User: The target is an alpha/beta hydrolase from Nocardia: MTDPATPRPHEPDLHLSIFFHGARLDFAACRTAALHFIQEWHAREHEPVTIVPGPTRGLARLPCERLYLEP

The starting antibody Fv, numbered sequentially along each chain, is: VH: QVQLVQSGAEVKKPGASVKVSCKAFGYTFTHHIIHWVRQAPGQGLEWVGWILPKDGETNYAQKFQGRVTMTRDTSISTAYMELSRLRSDDTAVYYCARFNNDLLGLDIWGQGTMVTVSS VL: DIQMTQSPSSVSASVGDRVTIACRASESIYNLLNWYQQRPGKAPQLLIYAASYLQSGVPSRFSGSGSGTDFTLTINSLQPEDFATYYCQQTASDPFTFGGGTKLEIK

Backbone model:
């Protein structure tokens, strides 16, 4: 069942795990936004983002998720 | 028990169409995308496309665009794949498979439907 | 389209052997890589998902590794029931392409 807050209800949500400034941050994002975010994140030379399998219920949405839908 | 049951084998002439059915049991049909994958005799697996049963949204491999139509009837938990303008190289076993949103993989497969296209 | 290349296309091995099968993606697919086992005359079955996680009921002699573009499936202590064809599949972008398969024959 998709999160009603998703901008793309027909896409699966991915669980993104991000390590930033010594903290682990975990978000849900629709697949399109998640993959675009990972691309941009890696281009900025941050530590790699991990895609974690499993349910995404209860995770916060990726900040600015909708902006990552655009090329 | 969770399972997908497909319609029986078909023999067709070139130029005809075939419609394969895939009935879901033991889970909420509308919650999971159904993928269609085919396998020619002695060959590997080839992705055909998917359908989201909740609203009927589809996505097809470019090779099949214009010849394949995927539909569903949610009242009987059944997905369909229709392939038109059949050629001999469409001879294959056609599988439906459930996409598991938590695993991000195809965790339940139908038994396969052999479609033979011969003159 | 992301191309998935498997090697070898076939391998013969004895019971008890360790076998490694490789899968390479034409661009990064992160860890969005599945392995399927197909026994003769049967539908494929999900074996490994997210590159390295074993599906329920899969024996621990199977393992997967890799990320980005290079992935491996390893079978430790090969058993007679492992005679099958193995396929990788990426789920990073449509079309969700499969590798060409690796046929494992038991000597």
């Amino acid at each position: 069942m998709t999160d009603p807050a998703t901008p793309r209800p027909h896409e699966p949500d991915l669980h993104l795990s991000i390590f930033f400034h010594g903290a682990r941050l975990d978000f849900a994002a629709c697949r399109t936004a998640a993959l675009h975010f990972i691309q941009e994140w890696h281009a900025r030379e941050h530590e790699p983002v991990t895609i974690v399998p499993g349910p995404t219920r209860g995770l916060a949405r990726l900040p600015c998720e909708r902006l990552y839908l655009e090329p | 028990q969770v399972q997908l049951v497909q319609s029986g084998a078909e023999v067709k002439k070139p130029g005809a169409s075939v419609k394969v059915s895939c009935k879901a049991f033991g889970y909420t049909f509308t919650h999971h995308i159904i993928h269609w994958v085919r396998q020619a005799p002695g060959q590997g697996l080839e992705w055909v496309g998917w359908i989201l049963p909740k609203d009927g949204e589809t996505n097809y491999a470019q090779k099949f665009q214009g010849r394949v139509t995927m539909t569903r009837d949610t009242s009987i938990s059944t997905a369909y794949m229709e392939l038109s303008r059949l050629r001999s190289d469409d001879t294959a076993v056609y599988y439906c498979a459930r996409f598991n949103n938590d695993l991000l993989g195809l965790d339940i497969w139908g038994q396969g439907t052999m479609v033979t296209v011969s003159s | 389209d992301i191309q998935m290349t498997q090697s070898p296309s076939s391998v013969s091995a004895s019971v008890g052997d360790r076998v490694t099968i490789a899968c390479r993606a034409s661009e990064s697919i992160y860890n969005l890589l599945n392995w399927y086992q197909q026994r003769p005359g049967k539908a494929p079955q999900l074996l490994i998902y997210a590159a390295s996680y074993l599906q329920s009921g899969v024996p621990s002699r199977f393992s997967g590794s890799g990320s980005g573009t290079d992935f491996t499936l390893t079978i430790n202590s090969l058993q007679p029931e492992d005679f099958a064809t193995y396929y990788c599949q990426q789920t990073a972008s449509d079309p969700f392409t499969f590798g060409g398969g690796t046929k494992l024959e038991i000597k």

Expert: Every structure and outcome here is a model's prediction, not a measurement.

User: What do VL Leu32 to Tyr and VL Tyr53 to Phe do?

Expert: They are predicted to diminish binding. VL Leu32 originally rests against target Ile51, and VL Tyr53 against target Pro53. The candidate cannot be placed reliably, so the cause is unclear.

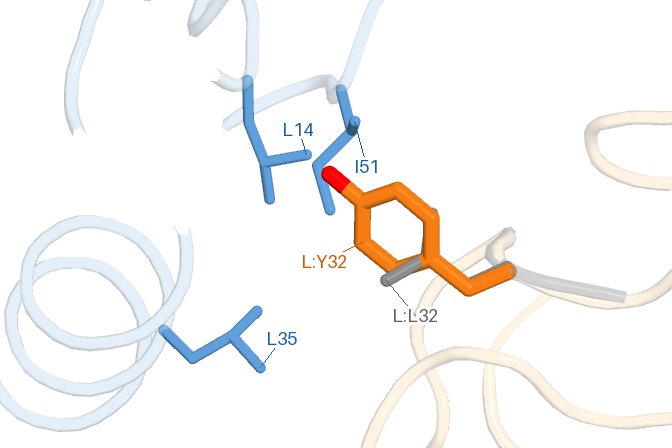
VL Leu32 to Tyr is overlaid on the earlier pose, with the old side chain gray, the new one orange and target Leu14, Leu35 and Ile51 blue. Each close-up shows one of several predicted models, with close polar atoms joined by dashes; only those that persist from model to model count as bonds in the text.

User: What about VH Asp102 to His with VL Asn31 to Ile?

Expert: Predicted affinity falls. In the baseline, VH Asp102 and VL Asn31 hydrogen-bond to the target backbone at Gly54 and Ile51, respectively. Isoleucine's side chain cannot hydrogen-bond, which may matter, but the new pose is uncertain.

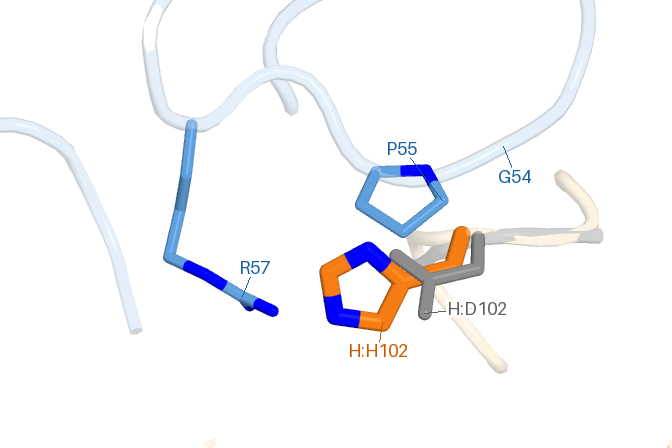
VH Asp102 to His is overlaid on the earlier pose near target Gly54, Pro55 and Arg57.

User: And VH Ile33 to Gln with VL Ala92 to Tyr?

Expert: The pair is expected to hurt. VH Ile33 only grazes target His10, as VL Ala92 does target Arg31 and Leu35. No dependable pose emerges to explain the loss.

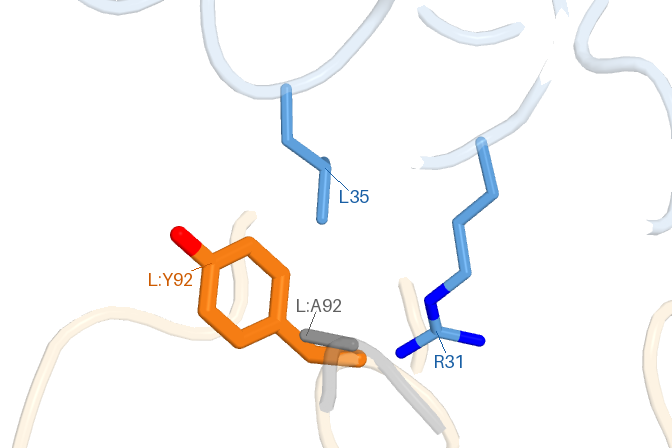
VL Ala92 to Tyr appears beside target Arg31 and Leu35.

User: How about VH His31 to Val with VL Ala92 to Ile?

Expert: Predicted affinity falls again. VH His31 only brushes target Met1, and the new contacts are unresolved. Both larger residues at VL 92 accompany losses, hinting at limited room, though neither comes alone.

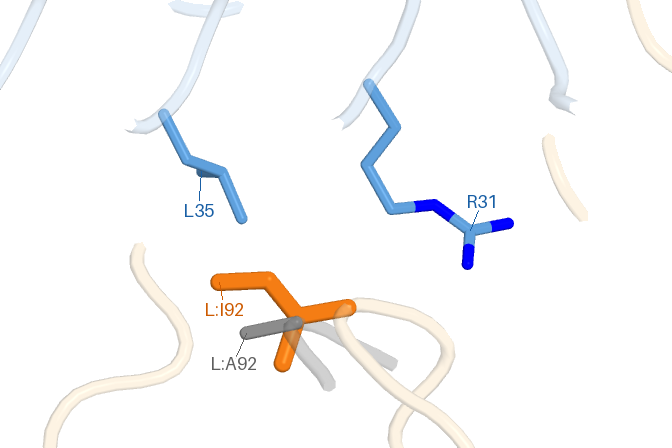
VL Ala92 to Ile is shown with target Arg31 and Leu35.

User: What happens with VH Leu52 to Phe and VL Phe96 to Leu?

Expert: They are predicted to boost binding greatly, and both enter the baseline. VH Phe52 keeps the contact with target His10, where a flat ring may suit the imidazole. VL Leu96 largely withdraws from target Arg31, which gains a salt bridge with VL Asp94 and a hydrogen bond to the VL Thr91 backbone. VL Leu32 also reaches target Leu35. The smaller residue may free the arginine for polar partners, but neither mutation can be credited alone.

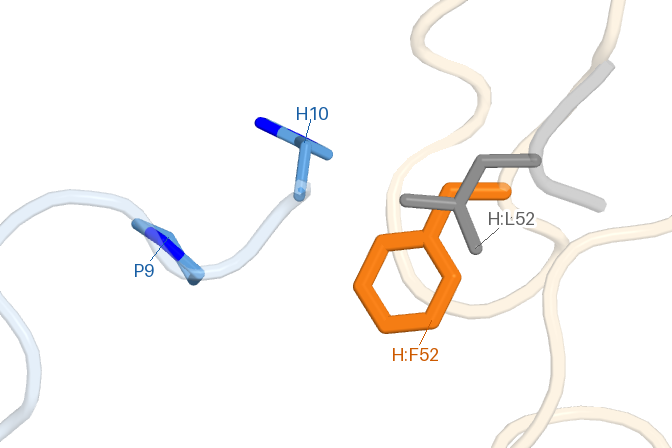
VH Leu52 to Phe appears beside target Pro9 and His10.

User: And VH Trp50 to Thr with VH Asp102 to Glu?

Expert: This candidate is expected to hurt binding. VH Trp50 lies against target His10, a contact threonine does not hold. VH Glu102 preserves the contacts with target Gly54 and Pro55, so the lost ring is the likelier cause.

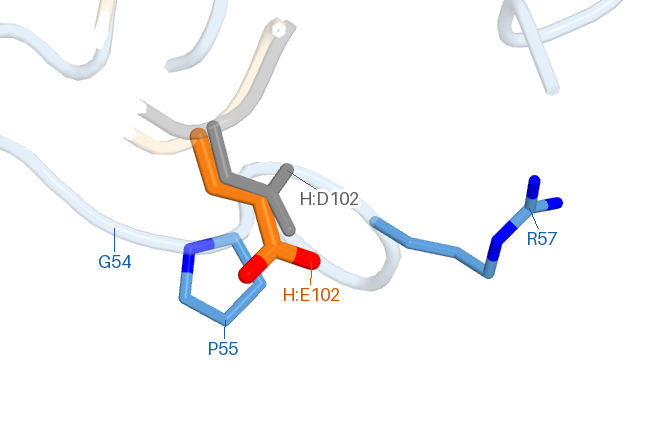
VH Asp102 to Glu is shown with target Gly54, Pro55 and Arg57.

User: What about VH Glu57 to Lys with VL Thr91 to Ile?

Expert: Predicted affinity rises sharply, and both mutations carry forward. VH Lys57 lies against target His10, as glutamate does. VL Ile91 keeps the backbone bond to target Arg31 and adds nonpolar contact with target Pro12, which VH Leu104 relinquishes. VH Asn101 now touches target Asp13 and hydrogen-bonds to its backbone. Isoleucine plausibly suits the proline ring, though lysine may contribute too.

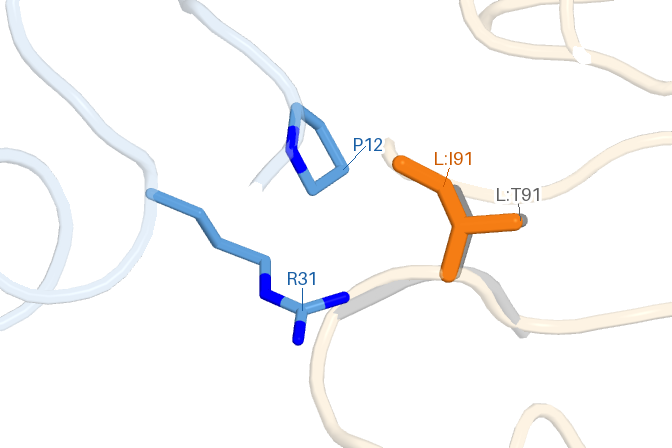
VL Thr91 to Ile appears beside target Pro12 and Arg31.

User: How do VH Ile33 to Thr and VL Ile91 to Tyr fare?

Expert: They are expected to hurt badly. VH 33 touches target His10 before and after, but VL Tyr91 loses target Pro12, perhaps because its ring fits poorly. Hydrogen bonds from VH Asp55 to target His10 and VH Asn101 to target Asp13 also disappear.

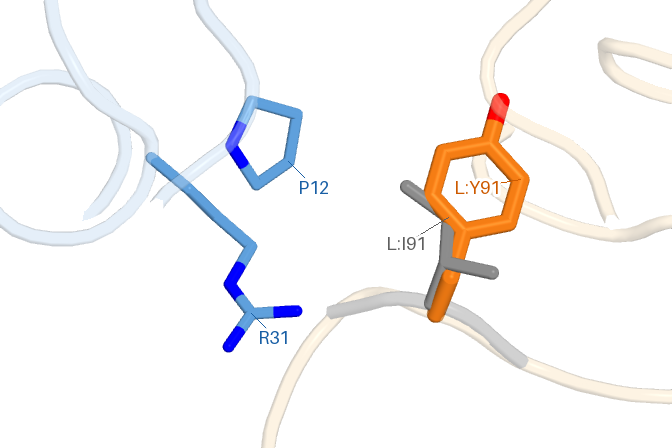
VL Ile91 to Tyr is shown with target Pro12 and Arg31.

User: And VH Leu106 to Phe with VL Ile91 to Thr?

Expert: Predicted affinity falls. Neither residue at VH 106 holds a target contact. Restoring threonine gives up the contact between VL 91 and target Pro12, and VH Asn101 leaves target Asp13, supporting a role for isoleucine.

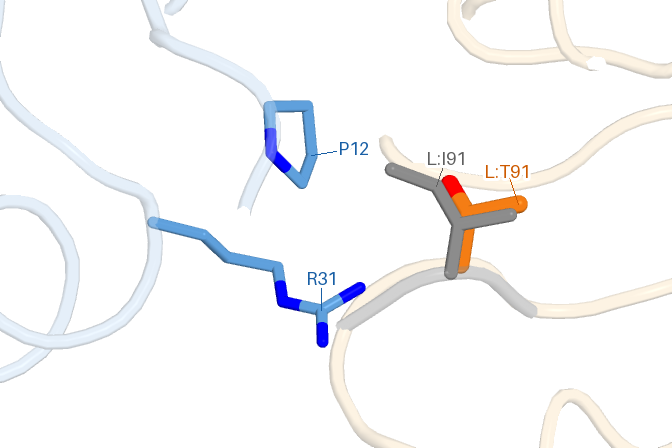
VL Ile91 to Thr appears beside target Pro12 and Arg31.

User: What about VH Asp102 to Lys with VL Ile91 to Val?

Expert: They are predicted to diminish binding greatly. VH Lys102 keeps the backbone bond to target Gly54, but valine seems too short to reach target Pro12. Contacts with target Asp13 and Leu14 are also lost. The charge reversal may add a penalty.

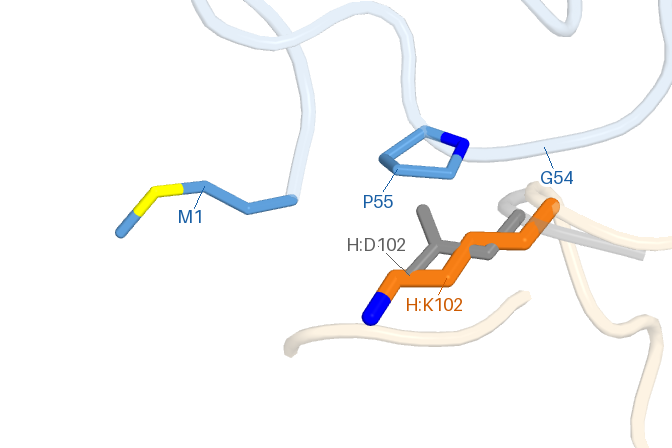
VH Asp102 to Lys is shown with target Met1, Gly54 and Pro55.

User: And VH Trp50 to Val with VL Asn31 to Ser?

Expert: Predicted affinity falls steeply. The mutations remove a ring from target His10 and shorten the side chain that bonds to target Ile51. Either could matter, but there is no trustworthy pose to tell.

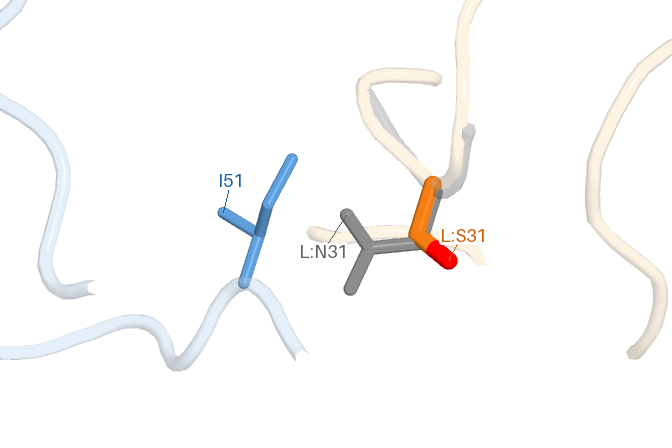
VL Asn31 to Ser is overlaid on the earlier pose near target Ile51.

User: What do VH Lys57 to Asn and VL Tyr53 to Arg do?

Expert: They are expected to hurt. VL Arg53 still meets target Pro53, but VH Asn57 and VH Asp55 both lose target His10, and the bond to target Asp13 goes. Lysine's long chain may help enclose the histidine.

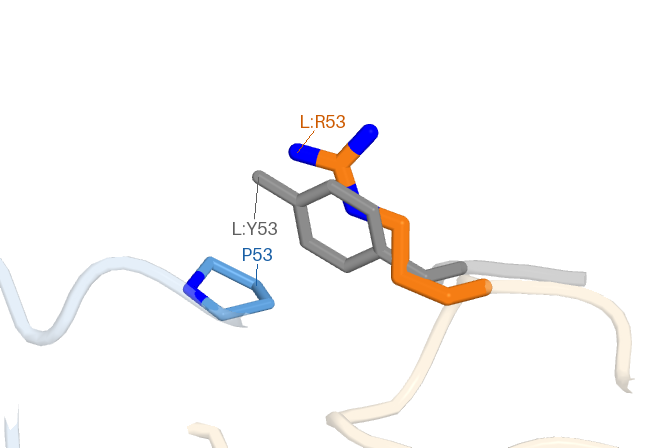
VL Tyr53 to Arg appears beside target Pro53.

User: How about VH His31 to Leu with VL Tyr49 to Met?

Expert: Predicted affinity is about unchanged, so the baseline stays. VH Leu31 keeps target Met1, while VL Met49 loses target Pro53 and VL Tyr30 leaves target Ile51. Those two contacts appear dispensable here.

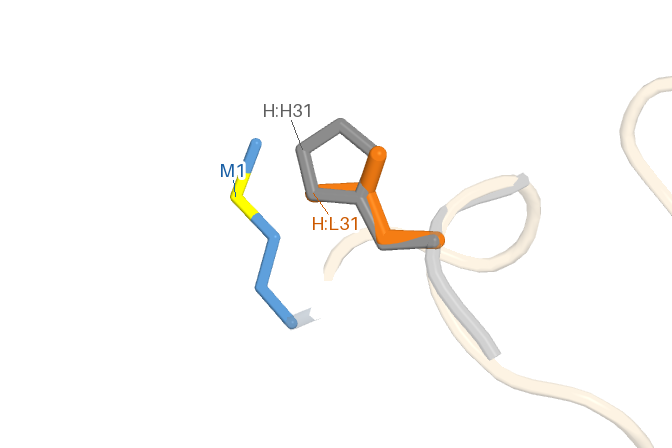
VH His31 to Leu is shown with target Met1.

User: And VH Lys57 to Glu with VL Asn31 to Asp?

Expert: The pair is predicted to diminish binding markedly. VH Glu57 still touches target His10, but VL Asp31 loses the bond to target Ile51, probably because aspartate lacks asparagine's hydrogen-bond donor. The pose shifts, shedding contacts with target Asp13 and Gly54.

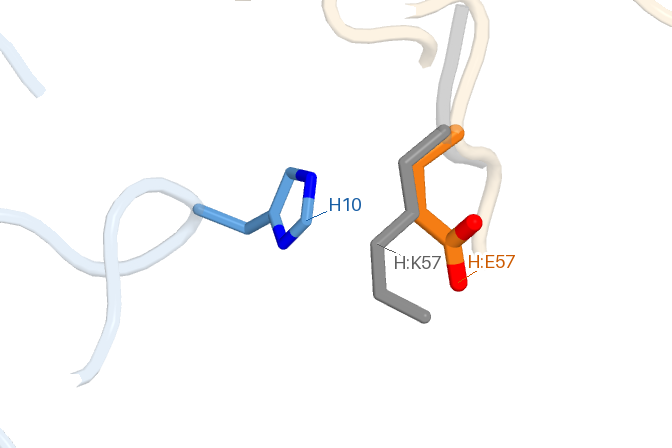
VH Lys57 to Glu appears beside target His10.

User: What about VH Trp50 to Gln with VH Phe99 to Leu?

Expert: Predicted affinity falls sharply. VH Gln50 gains a hydrogen bond to the target His10 backbone, and VH Leu99 retains target Pro12. However, VH Ile33 and VH Asp55 lose the histidine, suggesting the new bond cannot replace a snug enclosure.

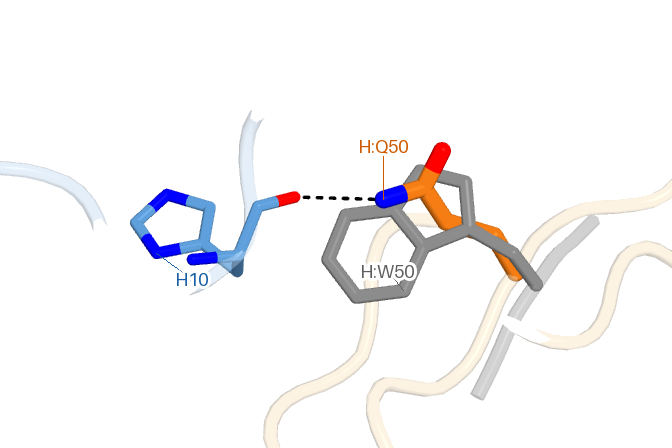
VH Trp50 to Gln is shown with target His10.

User: And VH Phe52 to Glu with VH Lys57 to Asp?

Expert: They are expected to hurt. Both acids merely skim target His10, and VH Asp55 no longer nestles against it. Clustered negative charges may disturb this pocket, and a new salt bridge from VH Asp102 to target Arg57 does not compensate.

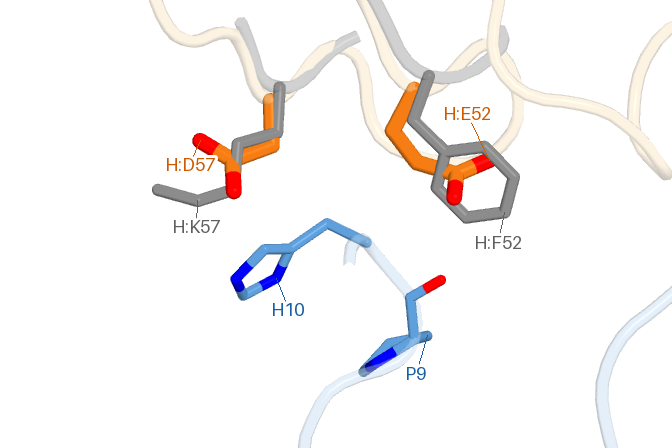
VH Phe52 to Glu and VH Lys57 to Asp appear beside target Pro9 and His10.

User: How do VL Leu32 to Phe and VL Tyr53 to Phe fare?

Expert: They are predicted to diminish binding greatly. VL Leu32 spans target Leu14, Leu35 and Ile51, whereas phenylalanine misses target Leu35. VL Phe53 keeps target Pro53. Leucine's shape may fit better, but both candidates with a ring at VL 32 also remove the VL Tyr53 hydroxyl, so the causes are inseparable.

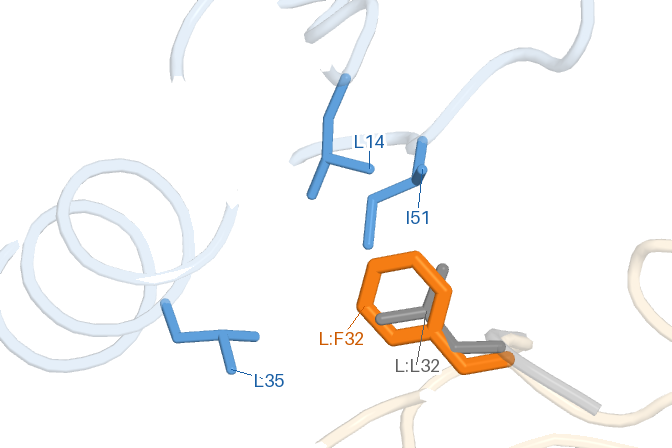
VL Leu32 to Phe is shown with target Leu14, Leu35 and Ile51.

User: What about VL Tyr30 to Arg with VL Asp94 to Asn?

Expert: Predicted affinity falls steeply. A charge replaces the ring covering nonpolar target Leu35, Ile38 and Ile51, while target Arg31 loses its acidic partner. Both are plausible causes, though the new pose is unreliable.

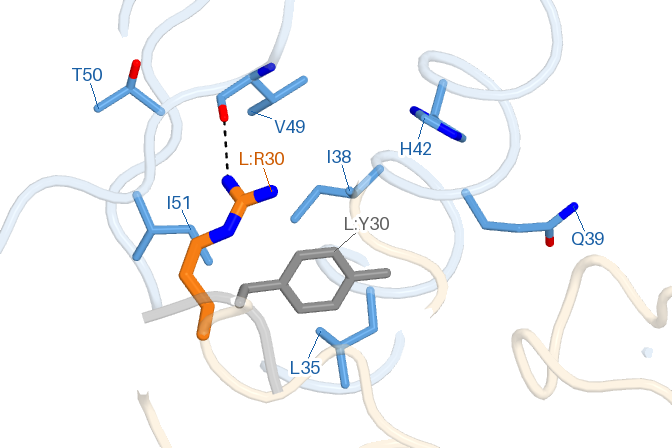
VL Tyr30 to Arg appears among target residues including Leu35, Ile38 and Ile51.

User: Which design is best overall?

Expert: The baseline carrying VH Leu52 to Phe, VH Glu57 to Lys, VL Thr91 to Ile and VL Phe96 to Leu has a confidently modelled interface and far higher predicted affinity than the start: VH: QVQLVQSGAEVKKPGASVKVSCKAFGYTFTHHIIHWVRQAPGQGLEWVGWIFPKDGKTNYAQKFQGRVTMTRDTSISTAYMELSRLRSDDTAVYYCARFNNDLLGLDIWGQGTMVTVSS VL: DIQMTQSPSSVSASVGDRVTIACRASESIYNLLNWYQQRPGKAPQLLIYAASYLQSGVPSRFSGSGSGTDFTLTINSLQPEDFATYYCQQIASDPLTFGGGTKLEIK

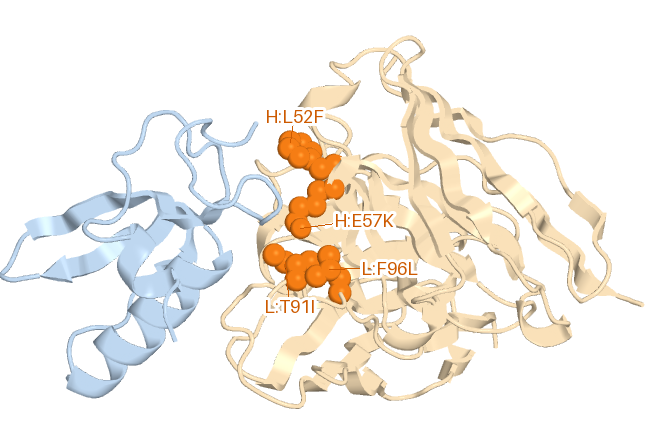
The final complex shows the target in pale blue, the binder in pale orange and the mutated side chains as orange spheres.

User: What does this target want from a binder?

Expert: Because the mutations come in pairs, single-position preferences are inferences. The predictions favor enclosing target His10 with rings at VH 50 and 52, supported by VH Ile33, Asp55 and Lys57. They favor isoleucine at VL 91 alongside VH Phe99 on target Pro12, and leucine at VL 96 with an acid at VL 94 near target Arg31. VL Tyr30 and Leu32 cover the nonpolar patch around target Leu35, while VL Asn31, VH Asn101 and the VH 102 main chain hydrogen-bond to the target backbone.

VH 31 and VL 49 look more tolerant. The predictions disfavor shrinking VH Trp50, crowding acids around target His10, replacing VL Asn31 or Ile91, and adding bulk at VL 32 or 92.